# Side-chain replacements in a nanobody against a DUF86 protein

The target was a DUF86 domain-containing protein from Armatimonadota.

Target sequence: MRPETAAALFDMSRAAERIAEVMYGVTLEGFRSQWIIQSAVERQFEILGEALVRVREFERPIYERIPDAAKIIGLRNIIIHGYDSVDPAILWAIVEDRLGELRALLEALLEEARKQGL

Starting nanobody, numbered sequentially: QVQLQESGGGLVQPGGSLRLSCAASGSISEILLMGWYRQVPGKERELVATISSRGSTYFADSARGRFTISRGNAKNTVYLQMNNLKPEDTAVYYCWSFTSFEDFEKTWGQGTQVTVSS

Backbone model:
């Protein structure tokens, strides 16, 4: 694994952790009513998607192991270009349904990097 | 691909009740969200209610306390129970779903007319 890939995976893991922390115990109703939490989650998805583009650029075999990778990059693009079009309920559903699996995989990939002295 | 079919609309007196149904078909295993919007002619579509695949719900203020949303036994059908209907509830009611986050767009049904008048 390249050092640049490991650094990008770390940035992804940190962003995903921040999303999980801020969303802990947050209901769909709670999330939809709290613009500050929405903004924080959106920013972390933007960071996550930007780091994932670097993983794809530097090491495509690692990118291909990440579930929903193209969808996460697509979400970042929508967030950057279309604030009015992103339904908070969609963001909440992605976090509830998909974030846990992504976090587990990122931890496994970072363990591989540590075993290689990265 | 998901297809949505609404039913249960009609004419009702003020204070009455209606139950709308939305049946999903096609690639239904990927549905993350379902719900209802409504549209009064000359106005934008208004969110009414949302239900997640895990049963979490959201209601707009205009519906809260009068409407309930539930899923059918097969989980491919969503119901909107509307109680204590008022003339301002007159609209075309659209079922919607979110199944894939490749493009982050809602899938829409054709709509069902609800008319509340004496």
């Amino acid at each position: 694994m390249r050092p640049e890939t490991a650094a990008a995976l770390f940035d992804m893991s940190r962003a995903a952790e921040r999303i999980a922390e801020v969303m802990y115990g947050v209901t769909l109703e709670g999330f939809r009513s709290q613009w500050i939490i929405q903004s924080a989650v959106e920013r972390q998805f933007e960071i996550l998607g930007e780091a994932l583009v670097r993983v794809r650029e530097f090491e495509r075999p690692i990118y291909e192991r990440i579930p929903d990778a193209a969808k996460i990059i697509g979400l970042r693009n929508i967030i950057i270009h279309g604030y009015d079009s992103v339904d908070p309920a969609i963001l909440w559903a992605i976090v509830e349904d998909r974030l846990g699996e992504l976090r587990a995989l990122l931890e496994a990939l970072l363990e591989e990097a540590r075993k290689q002295g990265l | 691909q998901v297809q949505l079919q609404e039913s249960g609309g009609g004419l009702v007196q003020p204070g009455g009740s209606l139950r709308l149904s939305c049946a999903a078909s096609g690639s239904i295993s990927e549905i993350l969200l379902m719900g209802w919007y409504r549209q009064v002619p000359g106005k934008e579509r208004e969110l009414v209610a949302t239900i997640s695949s895990r049963g979490s719900t959201y209601f707009a203020d205009s519906a809260r306390g009068r409407f309930t949303i539930s899923r059918g036994n097969a989980k491919n059908t969503v119901y909107l129970q509307m109680n204590n209907l008022k003339p301002e509830d007159t609209a075309v009611y659209y079922c919607w779903s979110f199944t894939s986050f490749e493009d982050f767009e809602k899938t829409w049904g054709q709509g069902t007319q609800v008319t509340v008048s004496s």

All structures and binding outcomes here were computed predictions, and none came from an experiment.

## 1. Leu33Phe, Ser56Thr and Phe104Tyr

In the starting binder, Leu33 in CDR1 touched the target's Ala89, Ile90 and Ala93, and Ser56 in CDR2 touched its Trp92. Phe104 in CDR3 lay against target Gly74, Leu75, Ile78 and Ile94.

For this variant, affinity was predicted to decline. No reliable pose emerged. All three replacements added bulk, so crowding was plausible, but none could be singled out.

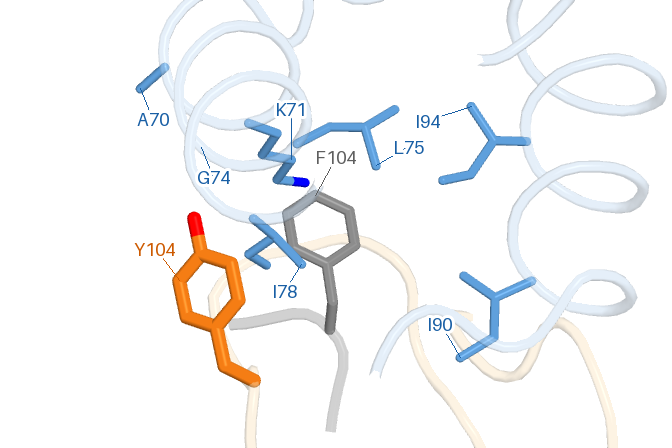
Phe104Tyr overlaid on the earlier pose near target Gly74, Leu75, Ile78 and Ile94, with the old side chain gray, the new one orange and target residues blue. Each close-up shows one of several predicted models, with close polar atoms joined by dashes; the text goes by what most predictions agree on, which may be fewer bonds.

## 2. Phe98Glu and Ser100Asp

Both replacements put acids into CDR3, where Phe98 rested on the target's Ile90 and Ser100 had no lasting contact.

The pair was predicted to be affinity-reducing, and its placement was uncertain. A carboxylate is a poor partner for isoleucine, which may explain the loss, though Asp100 could have contributed.

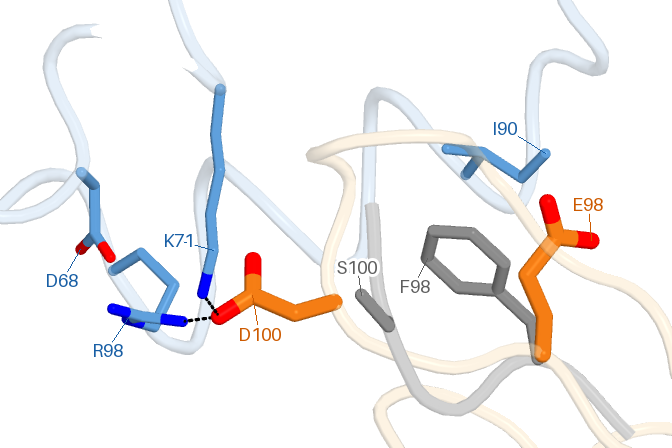
Phe98Glu and Ser100Asp with target Asp68, Lys71, Ile90 and Arg98.

## 3. Glu30Gly and Glu105Gly

Neither binder glutamate, Glu30 in CDR1 or Glu105 in CDR3, touched the target consistently.

With both replaced, the modelled interaction was disfavoured, and no dependable pose was found. Lost contacts offered no explanation, although glycine may have loosened the loops.

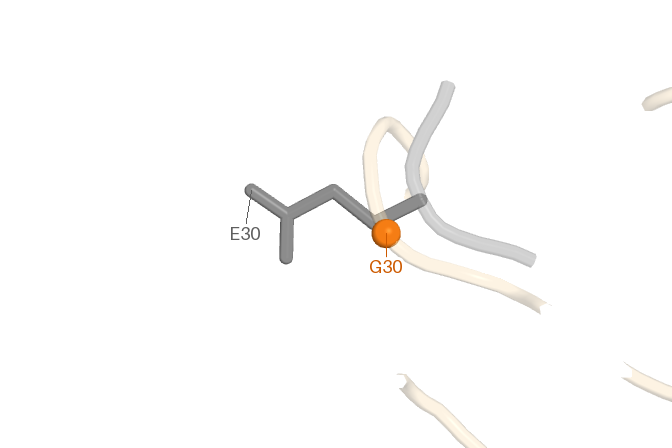
Glu30Gly, with no target residue close enough to draw.

## 4. Glu105Gly

This variant changed only the binder's Glu105, which lacked a stable target contact.

With Gly105 in place, the binder was predicted to underperform the starting design, still the best so far. Its pose was unresolved. This replacement was therefore unfavourable by itself in this background, for reasons the contacts did not reveal.

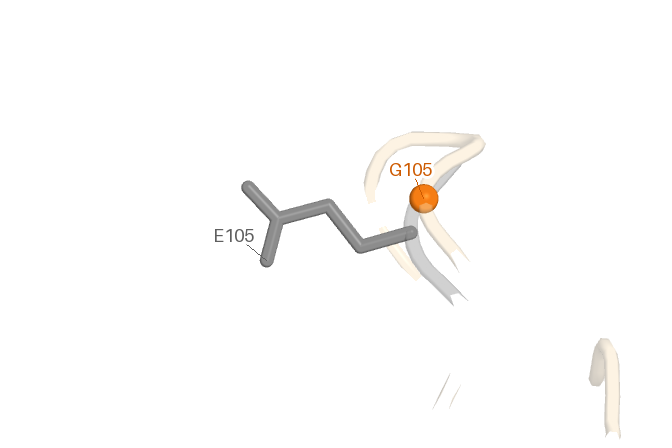
Glu105Gly, with no target residue within drawing range.

## 5. Arg54Lys

Arg54 in CDR2 leaned on the target's Glu96 and formed a salt bridge with its Asp97.

After Arg54Lys, the binder was predicted to hold the target more tightly, and this became the best design so far. Lys54 gave up the salt bridge but stayed against Glu96 and hydrogen-bonded to its backbone. The slimmer side chain may have fitted better while keeping a positive charge near these acids.

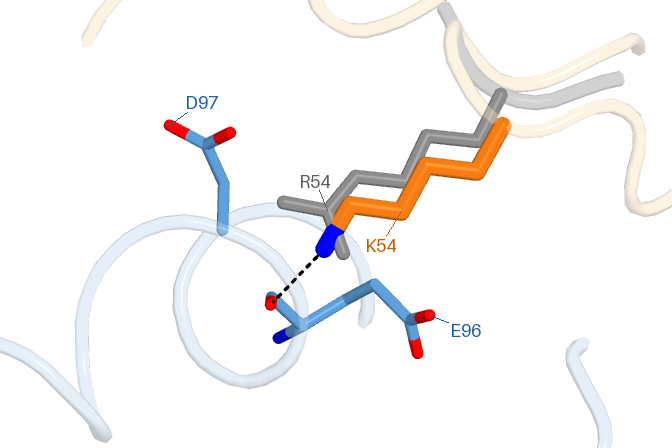
Arg54Lys beside target Glu96 and Asp97.

## 6. Tyr58Trp, Phe98Leu and Phe104Tyr

Tyr58 in CDR2 lay across the target's Leu28, Glu29 and Arg32. The binder's Phe98 met target Ile90, and its Phe104 covered Gly74, Leu75, Ile78 and Ile94.

Together the replacements greatly weakened predicted binding, leaving no trustworthy pose. Tyr104 may have pushed a hydroxyl into a nonpolar patch, but it was never tried alone.

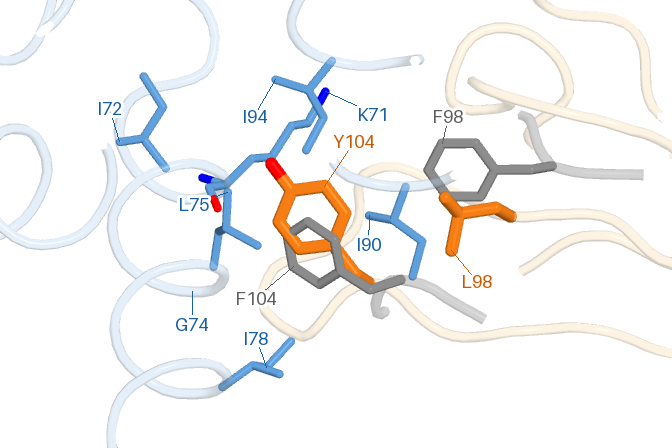
Phe104Tyr and Phe98Leu near target Gly74, Leu75, Ile78, Ile90 and Ile94.

## 7. Phe101Trp

Phe101 in CDR3 sat against the target's Asp68, Lys71, Ile94 and Arg98.

For the Phe101Trp variant, computed affinity declined. Trp101 reached target Ile72 and Leu75 but no longer touched Arg98. Elsewhere, the binder's Ser53 gained a hydrogen bond to target Asp97, and its Phe104 traded Gly74 for Ile90. The larger ring apparently shifted the packing in this background, and the added contacts did not make up for it.

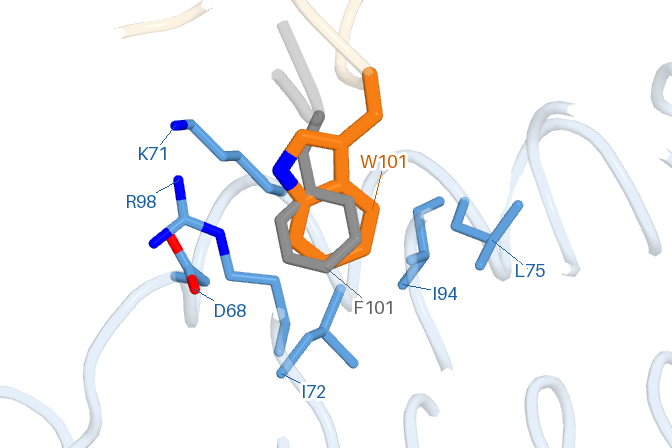
Phe101Trp among target Asp68, Lys71, Ile72, Leu75, Ile94 and Arg98.

## 8. Ser56Ala and Phe104Ile

The binder's Ser56 bordered target Trp92, while its Phe104 spanned Gly74, Leu75, Ile78 and Ile94.

The prediction classed this pair as affinity-reducing, without a settled pose. Isoleucine is hydrophobic but may not have covered the patch as a flat ring did. Losing the serine hydroxyl could also have mattered.

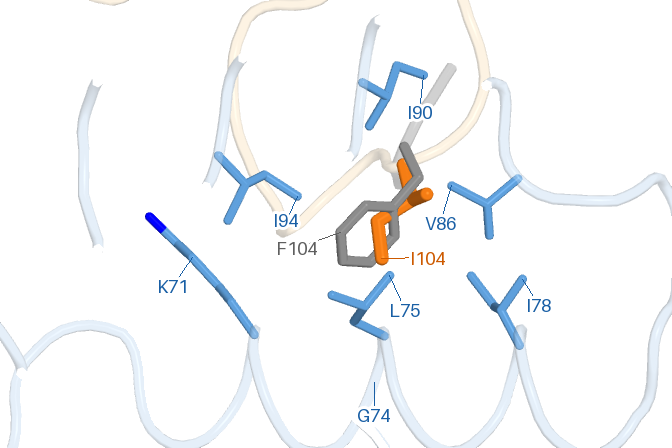
Phe104Ile near target Gly74, Leu75, Ile78 and Ile94.

## 9. Glu30Leu and Phe101Ile

In the best design so far, the binder's Glu30 formed a salt bridge with target Arg98. Its Phe101 touched that same arginine, along with Asp68, Lys71 and Ile94.

Under this variant, the modelled interaction was strongly disfavoured, and the binder could not be placed reliably. Removing both a complementary charge and an aromatic ring probably cost support around target Arg98, though their shares were unknown.

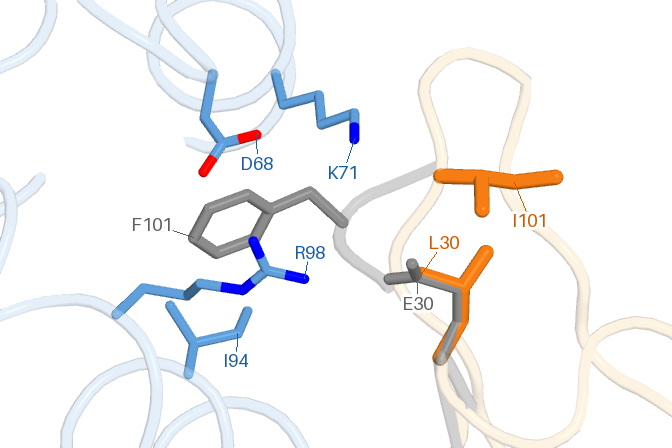
Phe101Ile and Glu30Leu overlaid on the earlier pose, with target Asp68, Lys71, Ile94 and Arg98.

## 10. Leu32Ile and Leu33Met

In CDR1, Leu32 touched the target's Asp97, and Leu33 nestled against its Ala89, Ile90 and Ala93.

With both replacements in place, the binder was predicted to fall far short of the best design so far. No convincing pose resulted. Both side chains stayed hydrophobic, which suggested that shape mattered against this helix.

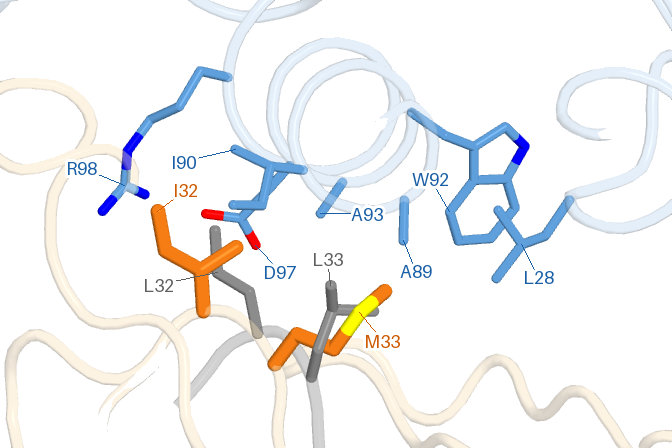
Leu33Met and Leu32Ile near target Ala89, Ile90, Ala93 and Asp97.

## 11. Tyr58Glu

The binder's Tyr58 covered target Leu28, Glu29 and Arg32.

After Tyr58Glu, the binder was predicted to hold on far more loosely, and its pose was undetermined. An acid could in principle pair with Arg32. In this background, that possibility apparently did not offset losing the ring and approaching the target's Glu29.

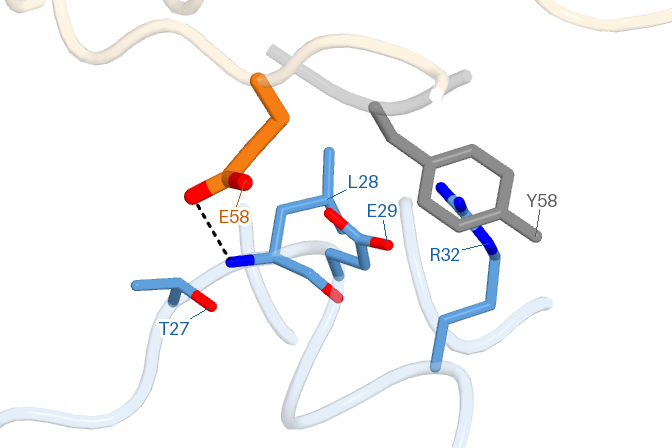
Tyr58Glu with target Thr27, Leu28, Glu29 and Arg32.

## 12. Ser56Asp, Tyr58Glu and Phe98Tyr

Beforehand, the binder's Ser56 touched target Trp92, its Tyr58 touched Leu28, Glu29 and Arg32, and its Phe98 touched Ile90.

The combination greatly strengthened predicted binding and became the best design so far. Asp56 contacted target Leu28 as well as Trp92, Glu58 kept all three neighbours and formed a salt bridge with Arg32, and Tyr98 stayed on Ile90. The binder's framework Leu47 also met target Arg32, while its Lys54 stopped packing against Glu96.

Since Glu58 alone had fared badly, its value evidently depended on one or both companions. They may have seated the binder so that the salt bridge could form.

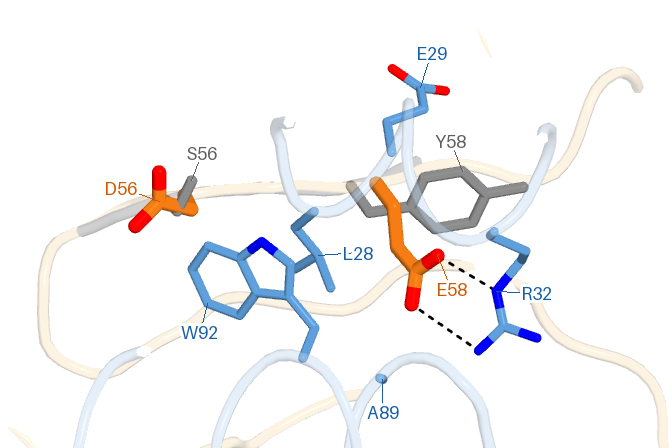
Tyr58Glu and Ser56Asp with target Leu28, Glu29, Arg32 and Trp92.

## 13. Ser100Leu and Phe101Trp

In CDR3, Ser100 still had no regular partner, and Phe101 now lay against target Asp68, Lys71, Ile72 and Ile94.

For this variant, predicted affinity improved, and both replacements were carried forward. Leu100 packed against target Arg98. Trp101 kept the phenylalanine's four neighbours and hydrogen-bonded to Asp68, with a further bond from its backbone to Lys71. The binder's Tyr98 also reached target Ile94.

Tryptophan offers a ring NH that phenylalanine lacks, yet it had lost ground in variant 7. Leu100 may have supplied the Arg98 contact missing there, or the intervening replacements may have positioned the ring better.

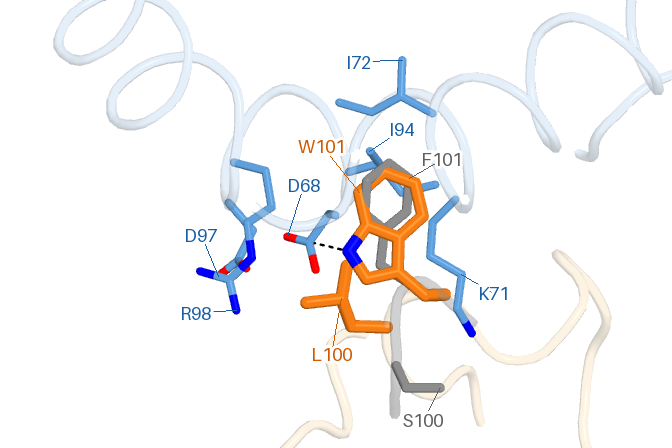
Phe101Trp and Ser100Leu near target Asp68, Lys71, Ile72, Ile94 and Arg98.

## 14. Thr99Arg

Thr99 in CDR3 made no persistent contact with the target.

The replacement was predicted to be affinity-neutral and was not kept. Arg99 found no steady partner either, which probably explained the indifference. The binder's Lys106 gained packing against target Asp87, and its Glu30 no longer sat near the like-charged Asp97, with no evident net benefit.

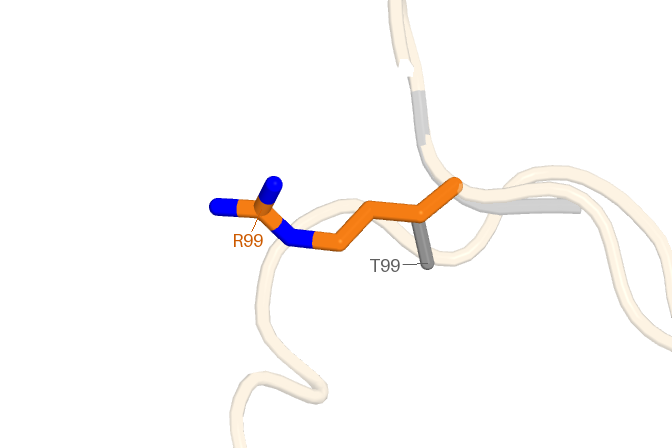
Thr99Arg, with no target residue near enough to show.

## 15. Leu33Phe

The binder's Leu33 still rested on target Ala89, Ile90 and Ala93.

Under Leu33Phe, the computed interaction was strongly disfavoured, with no credible pose. Alanines let a partner come close to the helix, and the rigid ring was probably too large for that space. This replacement might also have contributed to the loss in variant 1.

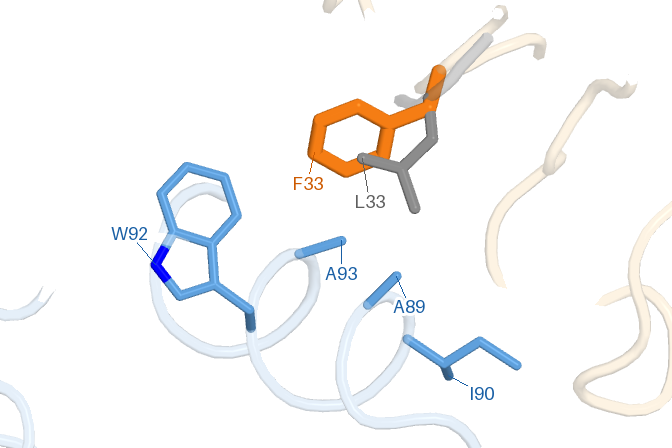
Leu33Phe with target Ala89, Ile90, Trp92 and Ala93.

## 16. Asp103Asn and Glu105Gly

In CDR3, Asp103 had no stable contact, and Glu105 only grazed the target's Ile90.

With both in place, the binder was predicted to roughly match the best design so far, which was retained. Asn103 remained unengaged, and Gly105 still just brushed Ile90. The penalty from variant 4 did not reappear, perhaps because the improved interface or Asn103 compensated.

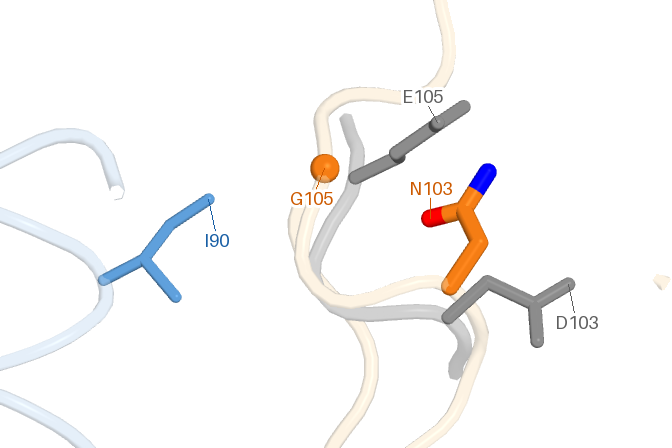
Glu105Gly and Asp103Asn with target Ile90.

## 17. Thr57Val

Thr57 in CDR2 made only glancing contact with the target's Leu28 and Glu29.

After Thr57Val, the binder was predicted to hold on about as tightly, and the replacement was set aside. Valine, similar in shape, touched the same residues just as lightly, suggesting that the hydroxyl contributed little.

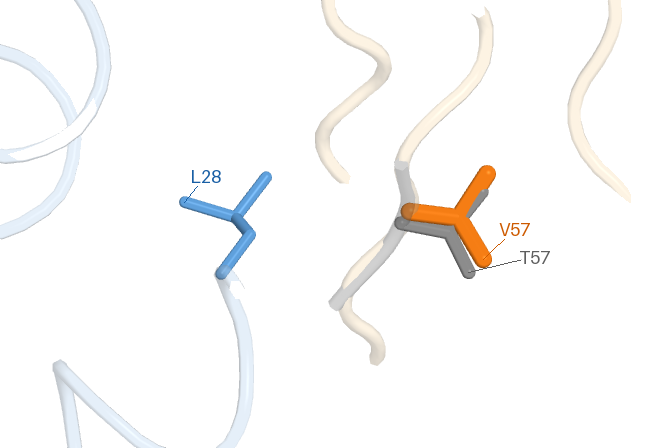
Thr57Val beside target Leu28.

## 18. Asp103Asn

This variant changed only the binder's Asp103, which had no consistent target partner.

Asp103Asn left predicted binding essentially unchanged and was not adopted. Asn103 skimmed target Ile78, and the binder's Trp101 picked up target Arg98. The charge at this peripheral position seemed unimportant.

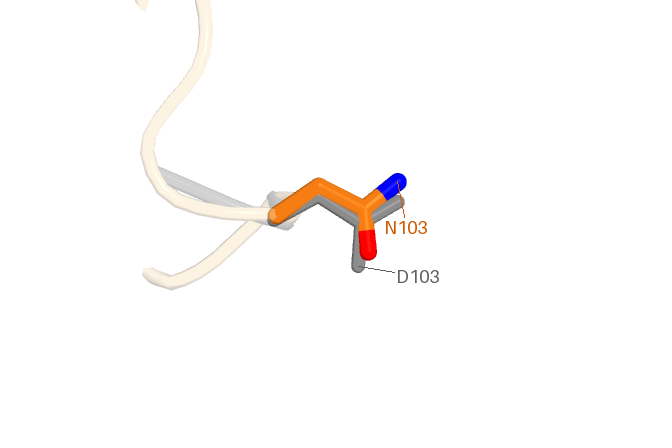
Asp103Asn, with no target residue close enough to include.

## What the predictions favoured

The best design overall was variant 13, carrying Arg54Lys, Ser56Asp, Tyr58Glu, Phe98Tyr, Ser100Leu and Phe101Trp. It was predicted to bind far better than the start, with a confidently modelled interface.

Final sequence: QVQLQESGGGLVQPGGSLRLSCAASGSISEILLMGWYRQVPGKERELVATISSKGDTEFADSARGRFTISRGNAKNTVYLQMNNLKPEDTAVYYCWSYTLWEDFEKTWGQGTQVTVSS

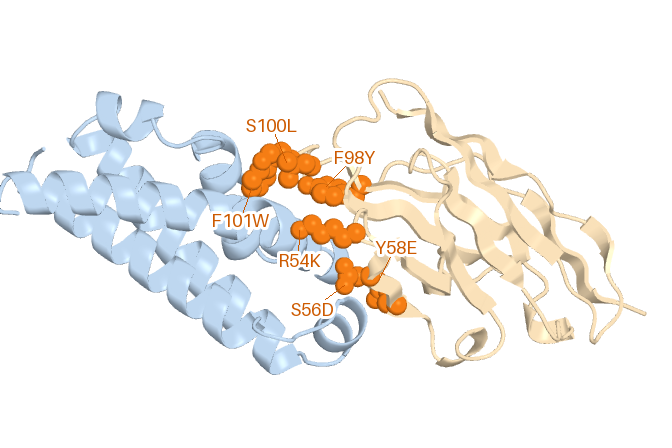
The final complex, with the target pale blue, the binder pale orange and side chains that differ from the start as orange spheres.

The predictions favoured a closely fitted hydrophobic centre. That meant binder Leu33 against target Ala89, Ile90 and Ala93, Tyr98 on Ile90 and Ile94, and Phe104 over Gly74, Leu75, Ile78 and Ile94. Position 101 suited an aromatic ring near target Asp68 and Lys71, with tryptophan favoured only in the later background, alongside Leu100 on target Arg98.

Around that centre, the preferred design paired opposite charges: binder Glu30 with target Arg98, Glu58 with Arg32, Arg64 with Glu29, and Lys106 with Asp87. Lysine was preferred to arginine at binder position 54, while Glu58 helped only as part of a set with Asp56 and Tyr98.

The clearest things to avoid were phenylalanine at binder position 33 and glutamate at 58 on its own. Variants that replaced Phe104 or removed the ring at 98 or 101 also lost predicted affinity, though always with other changes present. The replacements tried at 57, 99 and 103 offered no predicted gain.